Client: My target is an N-acetyltransferase domain-containing protein, or possibly one domain of it: MSEIRFALLDEPLWPLMNKFYRAHQSSMKAVRDAQLWVARQDDIVAALCLRSVSGGHWLTGLFVDQAYRGKGIAAGLISEAVKAVEAPVWLFCHPELRGFYERHGFTFDPALPYAMAERLSRYARSKPMIAMGLEPGSRS

My starting minibinder is: DEKLEEIFMELIEFVDRNPEYGSDDGVVAILMKKYGYSEKKAKKLLKKYYDFDIEQHGNALKSAL

In silico complex, binder last:
Amino acid sequence: MSEIRFALLDEPLWPLMNKFYRAHQSSMKAVRDAQLWVARQDDIVAALCLRSVSGGHWLTGLFVDQAYRGKGIAAGLISEAVKAVEAPVWLFCHPELRGFYERHGFTFDPALPYAMAERLSRYARSKPMIAMGLEPGSRS
Amino acid sequence: DEKLEEIFMELIEFVDRNPEYGSDDGVVAILMKKYGYSEKKAKKLLKKYYDFDIEQHGNALKSAL
Repeated sequence: MSEIRFALLDEPLWPLMNKFYRAHQSSMKAVRDAQLWVARQDDIVAALCLRSVSGGHWLTGLFVDQAYRGKGIAAGLISEAVKAVEAPVWLFCHPELRGFYERHGFTFDPALPYAMAERLSRYARSKPMIAMGLEPGSRS
Repeated sequence: DEKLEEIFMELIEFVDRNPEYGSDDGVVAILMKKYGYSEKKAKKLLKKYYDFDIEQHGNALKSAL
């Protein structure tokens, strides 16, 4: 089997990430001022964004090609992306994923920047949603 | 619709900078005043806007494991 490789996607190639999302019926948009991380066999099979925010990074847009799910690709991509930063990483997810993120070093209900906390409050009115955080010193 | 998604991205960014406009009334008003939708159409787009916004930020990773 071809190996899955994880890499930061260079800025001129950002349209490829949006193409990946659209090819898989995702409305997610790549954020150009963010780090764009991808998993590749030959083509992109998974993606995420790390956005700089006050005091840390916001992980968004995590998506794995349906044919490649259940293979640990999301965990590998997250691990590689968070190694690249020296500050807290925050994300929002469905409560059912709490255990997954805890097994990978994230803690439930972190202190959040004001703008993120406000956004979480708005989302939680519509859907079950929690915040998870990863501190720099917990990645060995 | 790519044009609609571009409008929604701009709206998300505006509300990020101006959170007081994140209410139903605020979003409807922006859709009408800035993008020219009728009140009826803007109200219909409201659910689509919220679903799009959550998709951008809420990680839909239920089955990615």

How does it sit?

Consultant: The structures and binding effects here all come from modelling, not measurement. The binder's first helix forms salt bridges with target R22, K29 and R119. Its third helix lies against target S27, W58, Y123 and K127, and its tail reaches target L62, L97 and F100. This design is our first template, the best so far, on which substitutions are made.

Client: Binder D53 pairs with target R119 and hydrogen-bonds to Y123, while binder H57 contacts both, plus target R51 and W58. What do D53->E and H57->Q do to the interaction?

Consultant: Nothing notable is predicted, so the template stays. E53 adds a salt bridge to target R122, while Q57 gives up the arginines and bonds to target W58 and G61. Gains and losses may cancel.

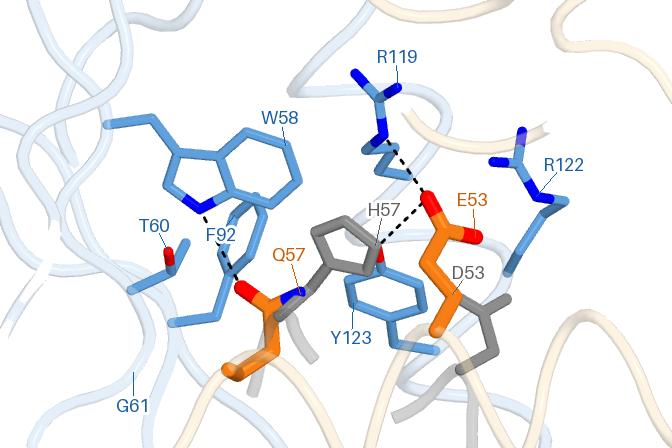
D53->E and H57->Q near target W58, R119, R122 and Y123, with old side chains gray, new ones orange and target residues blue. Here and below, any dashes link polar atoms that lie close in one sampled model; only those that persist from model to model count as bonds in the text.

Client: Binder Y50 has no steady target contact. Does Y50->T weaken or strengthen the grip?

Consultant: It strengthens the predicted grip and enters the template. T50 hydrogen-bonds to target R122 and nestles against R122 and Y123. A short hydroxyl-bearing side chain probably fits this helix face better than a large ring.

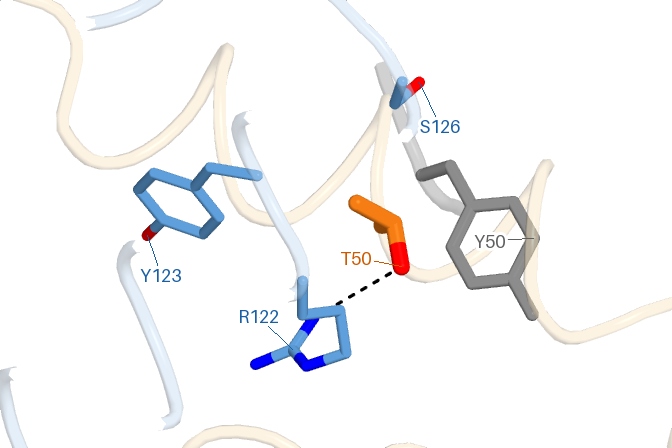
Y50->T beside target R122, Y123 and S126.

Client: Binder L61 and K62 only graze target L97. Would ordering L61->I with K62->M give me a better binder?

Consultant: No, an equivalent one by prediction, so the template stays. Neither new residue holds a contact, and there was probably little to lose.

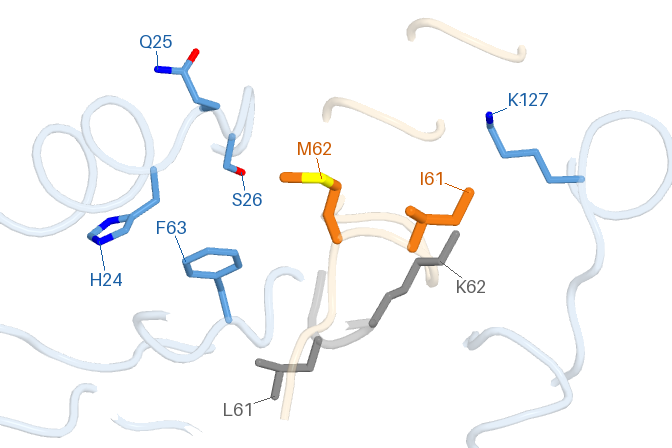
L61->I and K62->M, with the old binder laid onto the new pose, and target H24, Q25, S26, F63 and K127.

Client: Binder L46 brushes target R122, and binder L65 brushes target R69 and G70. How does L46->A with L65->Q compare with the template?

Consultant: Its predicted affinity falls short. A46 makes no steady contact, and Q65 just reaches target L97. Glutamine may suit that greasy patch poorly, or alanine may give the binder's helix less support.

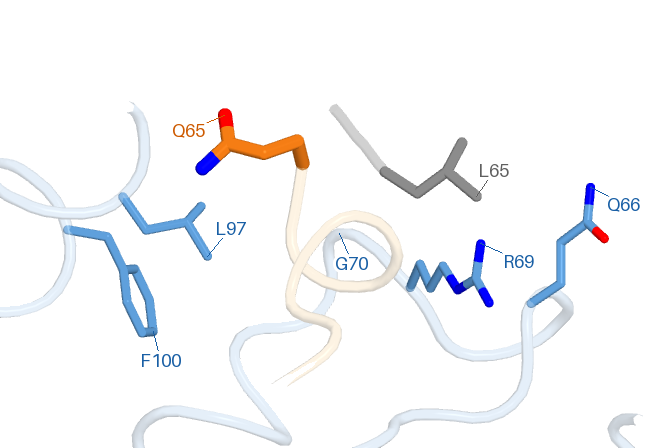
L65->Q near target R69, G70, L97 and F100.

Client: Neither F52 nor A64 of the binder holds a target contact. I claim F52->L with A64->V binds better. Agree or disagree?

Consultant: Agree, it is predicted to bind far better, and both are carried forward. Binder V64 rests on target L62, L97 and F100, and binder D24 and V27 now meet target R122. Burying valine plausibly helps, but L52, still without a contact, could contribute by reshaping the binder.

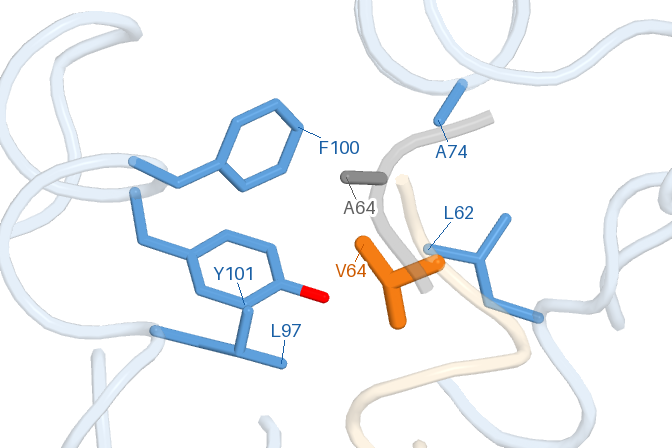
A64->V among target L62, L97 and F100, with the old binder laid onto the new pose.

Client: Binder D16 forms salt bridges with target R51 and R119. Would D16->N raise or lower binding?

Consultant: Lower it, the models suggest, so the template stays. N16 still lies against target R51 and hydrogen-bonds to R119, but both salt bridges go, a likely cost in this setting.

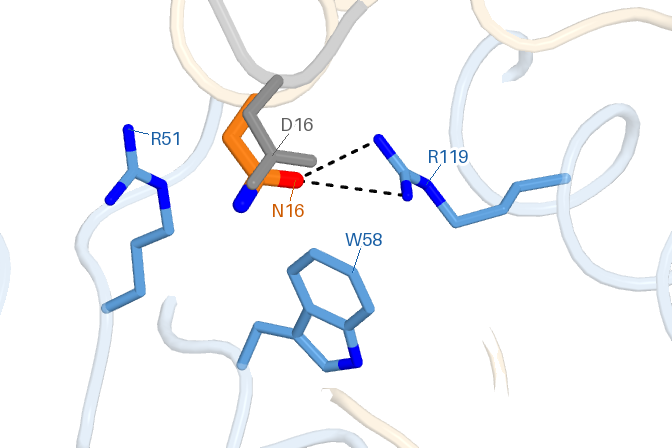
D16->N beside target R51, W58 and R119.

Client: Binder L61 now rests on target E96 and L97. What does D16->N together with L61->K do?

Consultant: It tightens the modelled interaction, and both join the template. N16 bonds to target R119 and, through a backbone hydrogen bond, R51, while binder N59 gains a bond to target Y101. Since D16->N alone scores worse, L61->K seems to make the difference, though K61 only skims target H94 and L97, which hardly explains it.

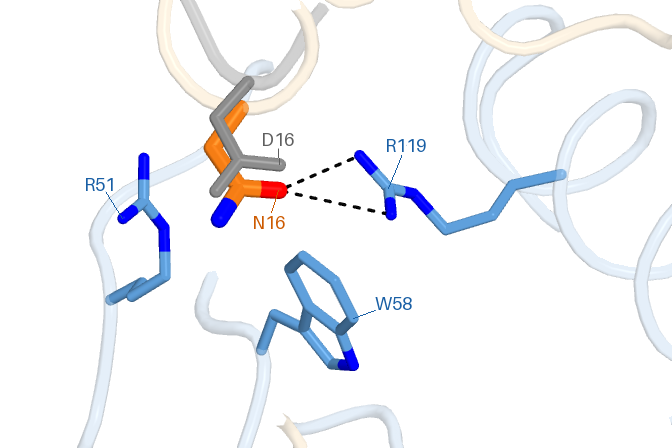
D16->N, in the variant with L61->K, beside target R51, W58 and R119.

Client: Binder I54 sits against target Y123, K127 and M129. Does I54->W weaken or strengthen the grip?

Consultant: It weakens the predicted grip greatly. W54 reaches target F92 and C93 as well, but binder S23 and V27 lose contact with target E118 and R122. The bulky ring probably levers the binder out of position.

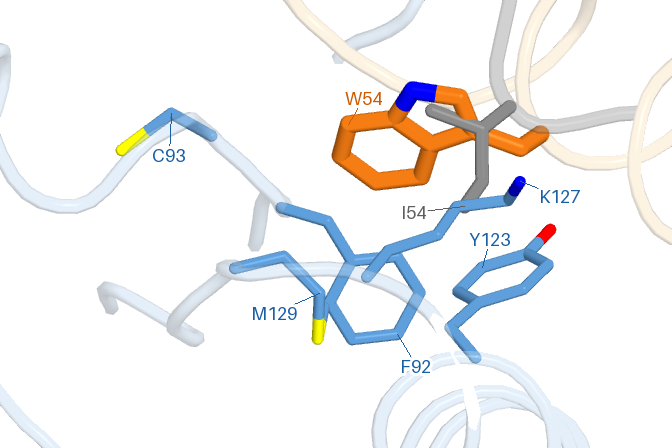
I54->W among target F92, C93, Y123, K127 and M129.

Client: Binder V15 lightly touches target R119, and binder K62 target E96 and L97. Would V15->D with K62->Y be a better order?

Consultant: No, the prediction is a worse binder. D15 pairs with target R119 and Y62 makes a backbone bond with target R69, but binder N16 loses its bond to R119. The new acid may simply displace an existing partner.

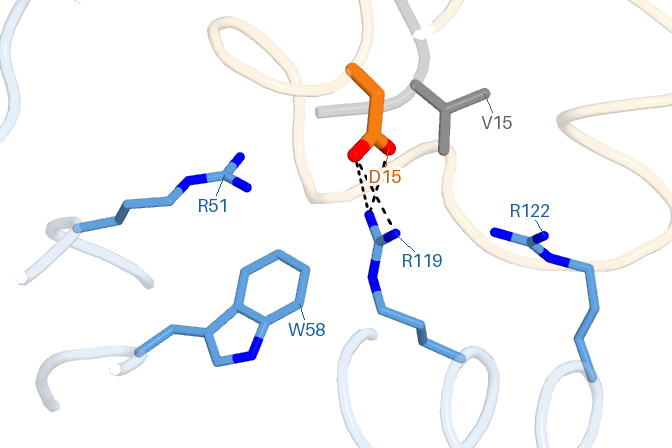
V15->D near target R51, W58, R119 and R122.

Client: Binder H57 lies on target W58 and T60 and shares a backbone hydrogen bond with G61. How does H57->Y compare?

Consultant: It falls far short in predicted affinity. Y57 keeps the packing but loses that bond, and the tail's contacts shift. The pocket may be too tight for the longer ring.

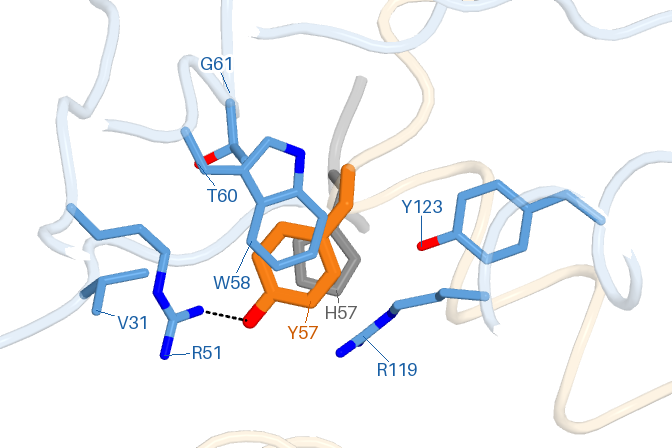
H57->Y near target R51, W58, T60 and G61.

Client: Binder N16 engages target R51 and R119, and binder V64 now bonds backbone to backbone with the target's own V64. I claim N16->G with V64->S binds better. Do you agree?

Consultant: I disagree; it is predicted to bind far worse. G16 retains only the backbone bond to target R51, while S64 keeps its backbone bond and touches target F63. Losing the asparagine side chain or putting serine by a hydrophobic patch could each be costly.

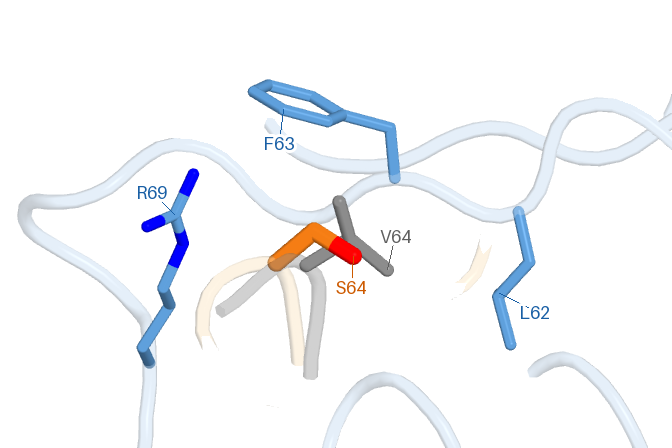
V64->S near target L62, F63 and R69.

Client: Binder E55 grazes target S27 and M28, and binder S63 has a backbone bond with target R69. Would E55->D with S63->G raise or lower binding?

Consultant: Lower it, by prediction. G63 keeps its bond and D55 pairs with target K127, but binder D51 stops packing against that lysine. The acids may compete, and glycine may loosen the tail.

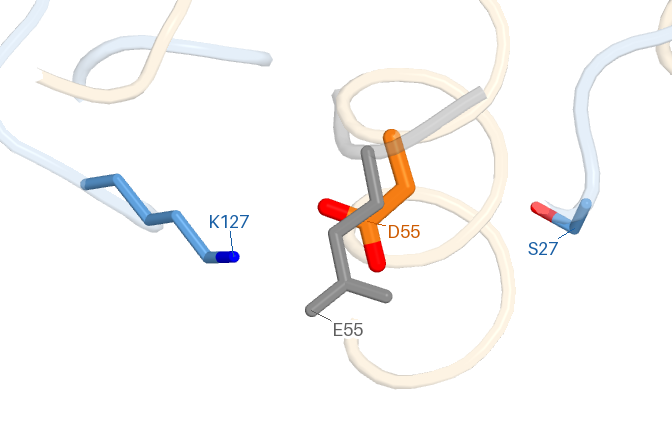
E55->D with target S27 and K127.

Client: Binder Y49 just brushes target R122. What does Y49->G do alongside N16->H, at that contact with target R51 and R119?

Consultant: The predicted interaction is far looser, and the models settle on no reliable placement. Glycine could destabilize the binder's third helix, or histidine could crowd the arginines; no contacts are available to decide.

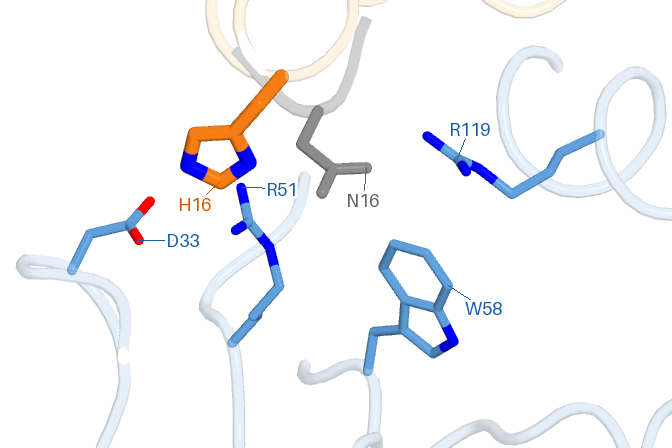
N16->H, with the variant laid onto the template's pose, near target D33, R51, W58 and R119.

Client: Binder D53 now pairs with target R119 and R122 and bonds to Y123. Does D53->E alone weaken or strengthen the grip?

Consultant: Neither; the modelled grip is essentially unchanged, and D53 stays. E53 keeps all three partners, perhaps because flexible arginines accommodate either length of acid.

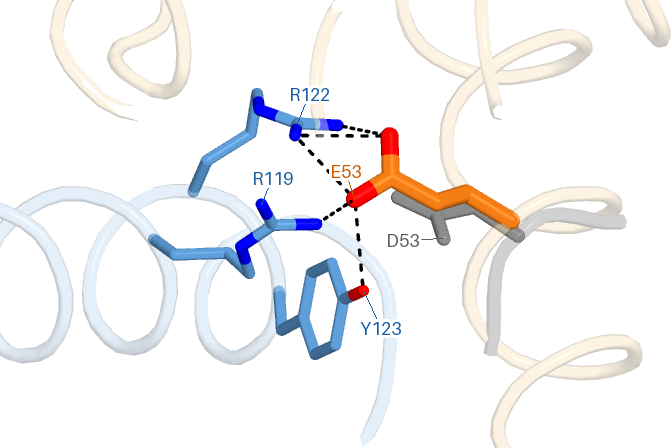
D53->E beside target R119, R122 and Y123.

Client: Binder V27 leans on target R122. Would ordering V27->K get me a better binder?

Consultant: No, a far worse one is predicted, with no dependable binding position. Lysine probably replaces a small nonpolar contact with repulsion from the arginine.

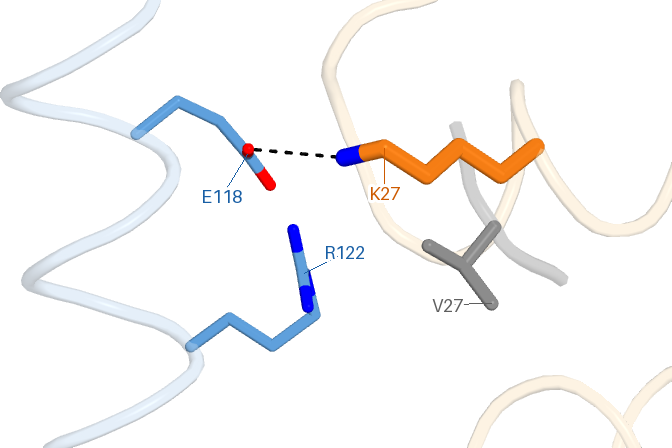
V27->K near target E118 and R122.

Client: Binder E13 pairs with target K29, and binder R17 has no steady partner. How does E13->D with R17->W compare?

Consultant: It falls short of the template in the predictions. W17 touches target R32, but D13 loses the salt bridge, perhaps because it is too short to reach.

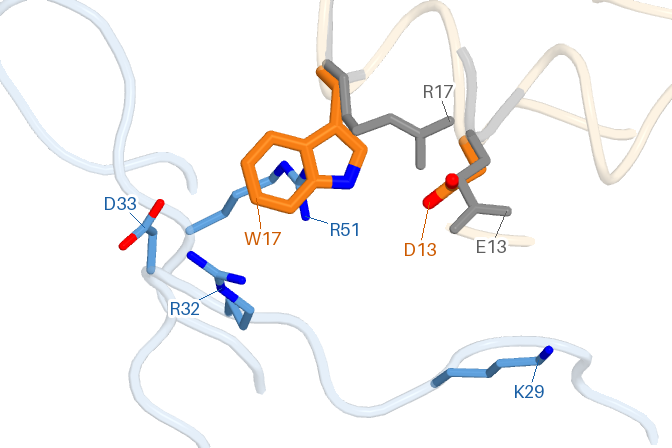
E13->D and R17->W near target K29, R32, D33 and R51.

Client: Binder D51 bonds to target S126 and pairs with K127, while binder H57 sits on target W58 and T60. I claim D51->E with H57->E binds better. Agree?

Consultant: Disagree; it is expected to bind worse. E57 keeps its contacts and adds target Y123, but E51 loses K127, and binder K47 and T50 leave target S126. That network may need the shorter acid, though partly burying a charge at 57 could also hurt.

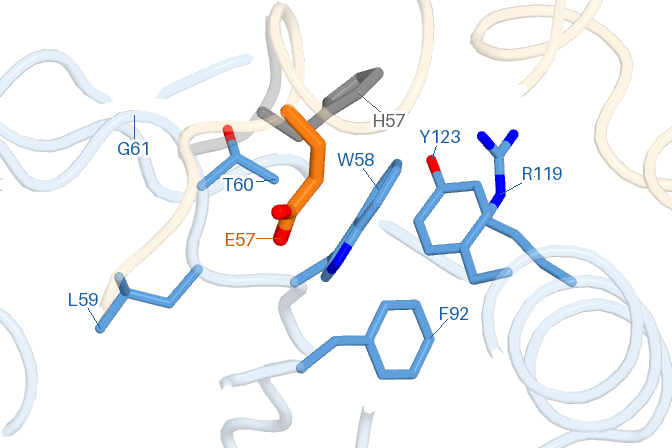
H57->E among target W58, T60, G61 and Y123.

Client: Binder E55 makes only glancing contact with target S27 and M28. Would E55->V raise or lower binding?

Consultant: Lower it sharply, according to the models. V55 settles on target S27, but binder T50 and D51 lose their packing on target S126 and K127. The same losses accompany the E55->D variant, so the long glutamate may help keep this helix in position.

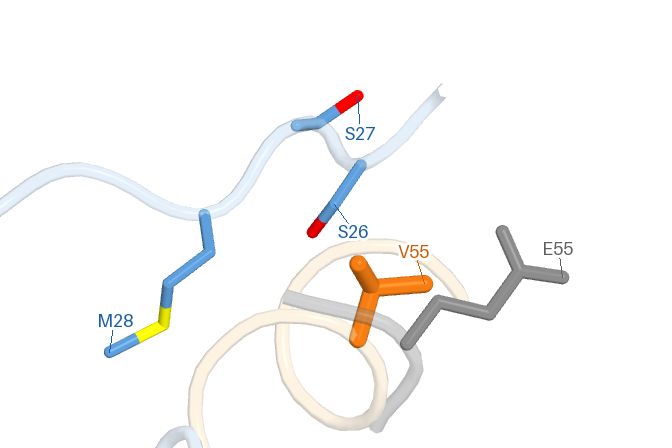
E55->V beside target S26, S27 and M28.

Client: Binder Q56 bonds to the backbone of target S27 and lies on M28, and binder A60 skims target H94 and M129. What do Q56->R and A60->S do?

Consultant: Nothing notable; the predicted interaction holds, and the template stays. R56 preserves glutamine's contacts, and S60 remains peripheral. Both long side chains can donate a hydrogen bond, which may be enough here.

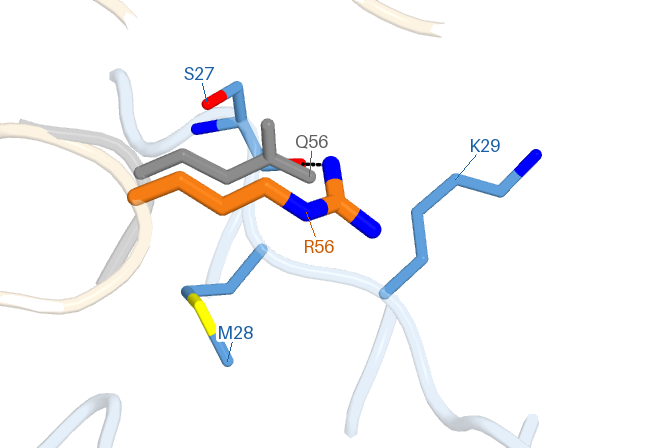
Q56->R beside target S27, M28 and K29.

Client: Which design is best overall?

Consultant: The one carrying D16->N, Y50->T, F52->L, L61->K and A64->V, with a confidently modelled interface and far better predicted binding than the start: DEKLEEIFMELIEFVNRNPEYGSDDGVVAILMKKYGYSEKKAKKLLKKYTDLDIEQHGNAKKSVL

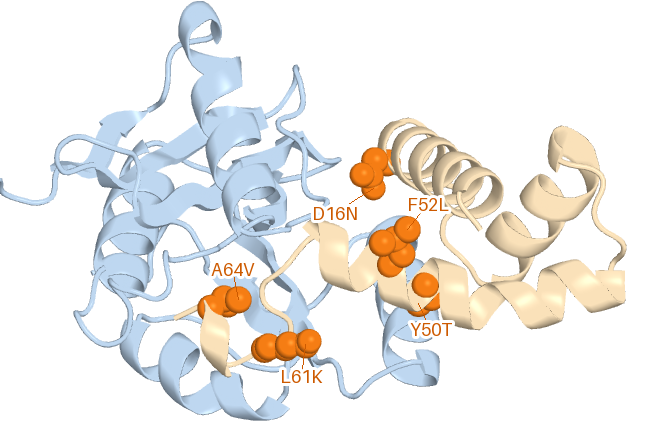
The whole final complex, with the target pale blue, the binder pale orange and side chains that differ from the start as orange spheres.

Client: What does this target want from a binder?

Consultant: The predictions favor a close fit to the target helix bearing R119, R122, Y123 and S126, and to K127 just beyond. On the binder, that means small, polar T50, acidic D51, either acid at 53, moderately sized hydrophobic I54 and nonpolar V27. Binder H57 suits target W58 and T60, and a long hydrogen-bond donor at 56 suits target S27. Binder E13 reaches target K29, while N16, favored only in company with K61, meets target R51 and R119. In the tail, binder N59 bonds to target F92, H94 and Y101, and the models favor hydrophobic residues at 64 and 65, by target L62, L97 and F100.

They disfavor tryptophan at 54, tyrosine at 57, lysine at 27 and valine at 55. Variants introducing glycine also fare worse, though always with a second substitution. An added contact counts for little in these predictions if it unseats those already in place.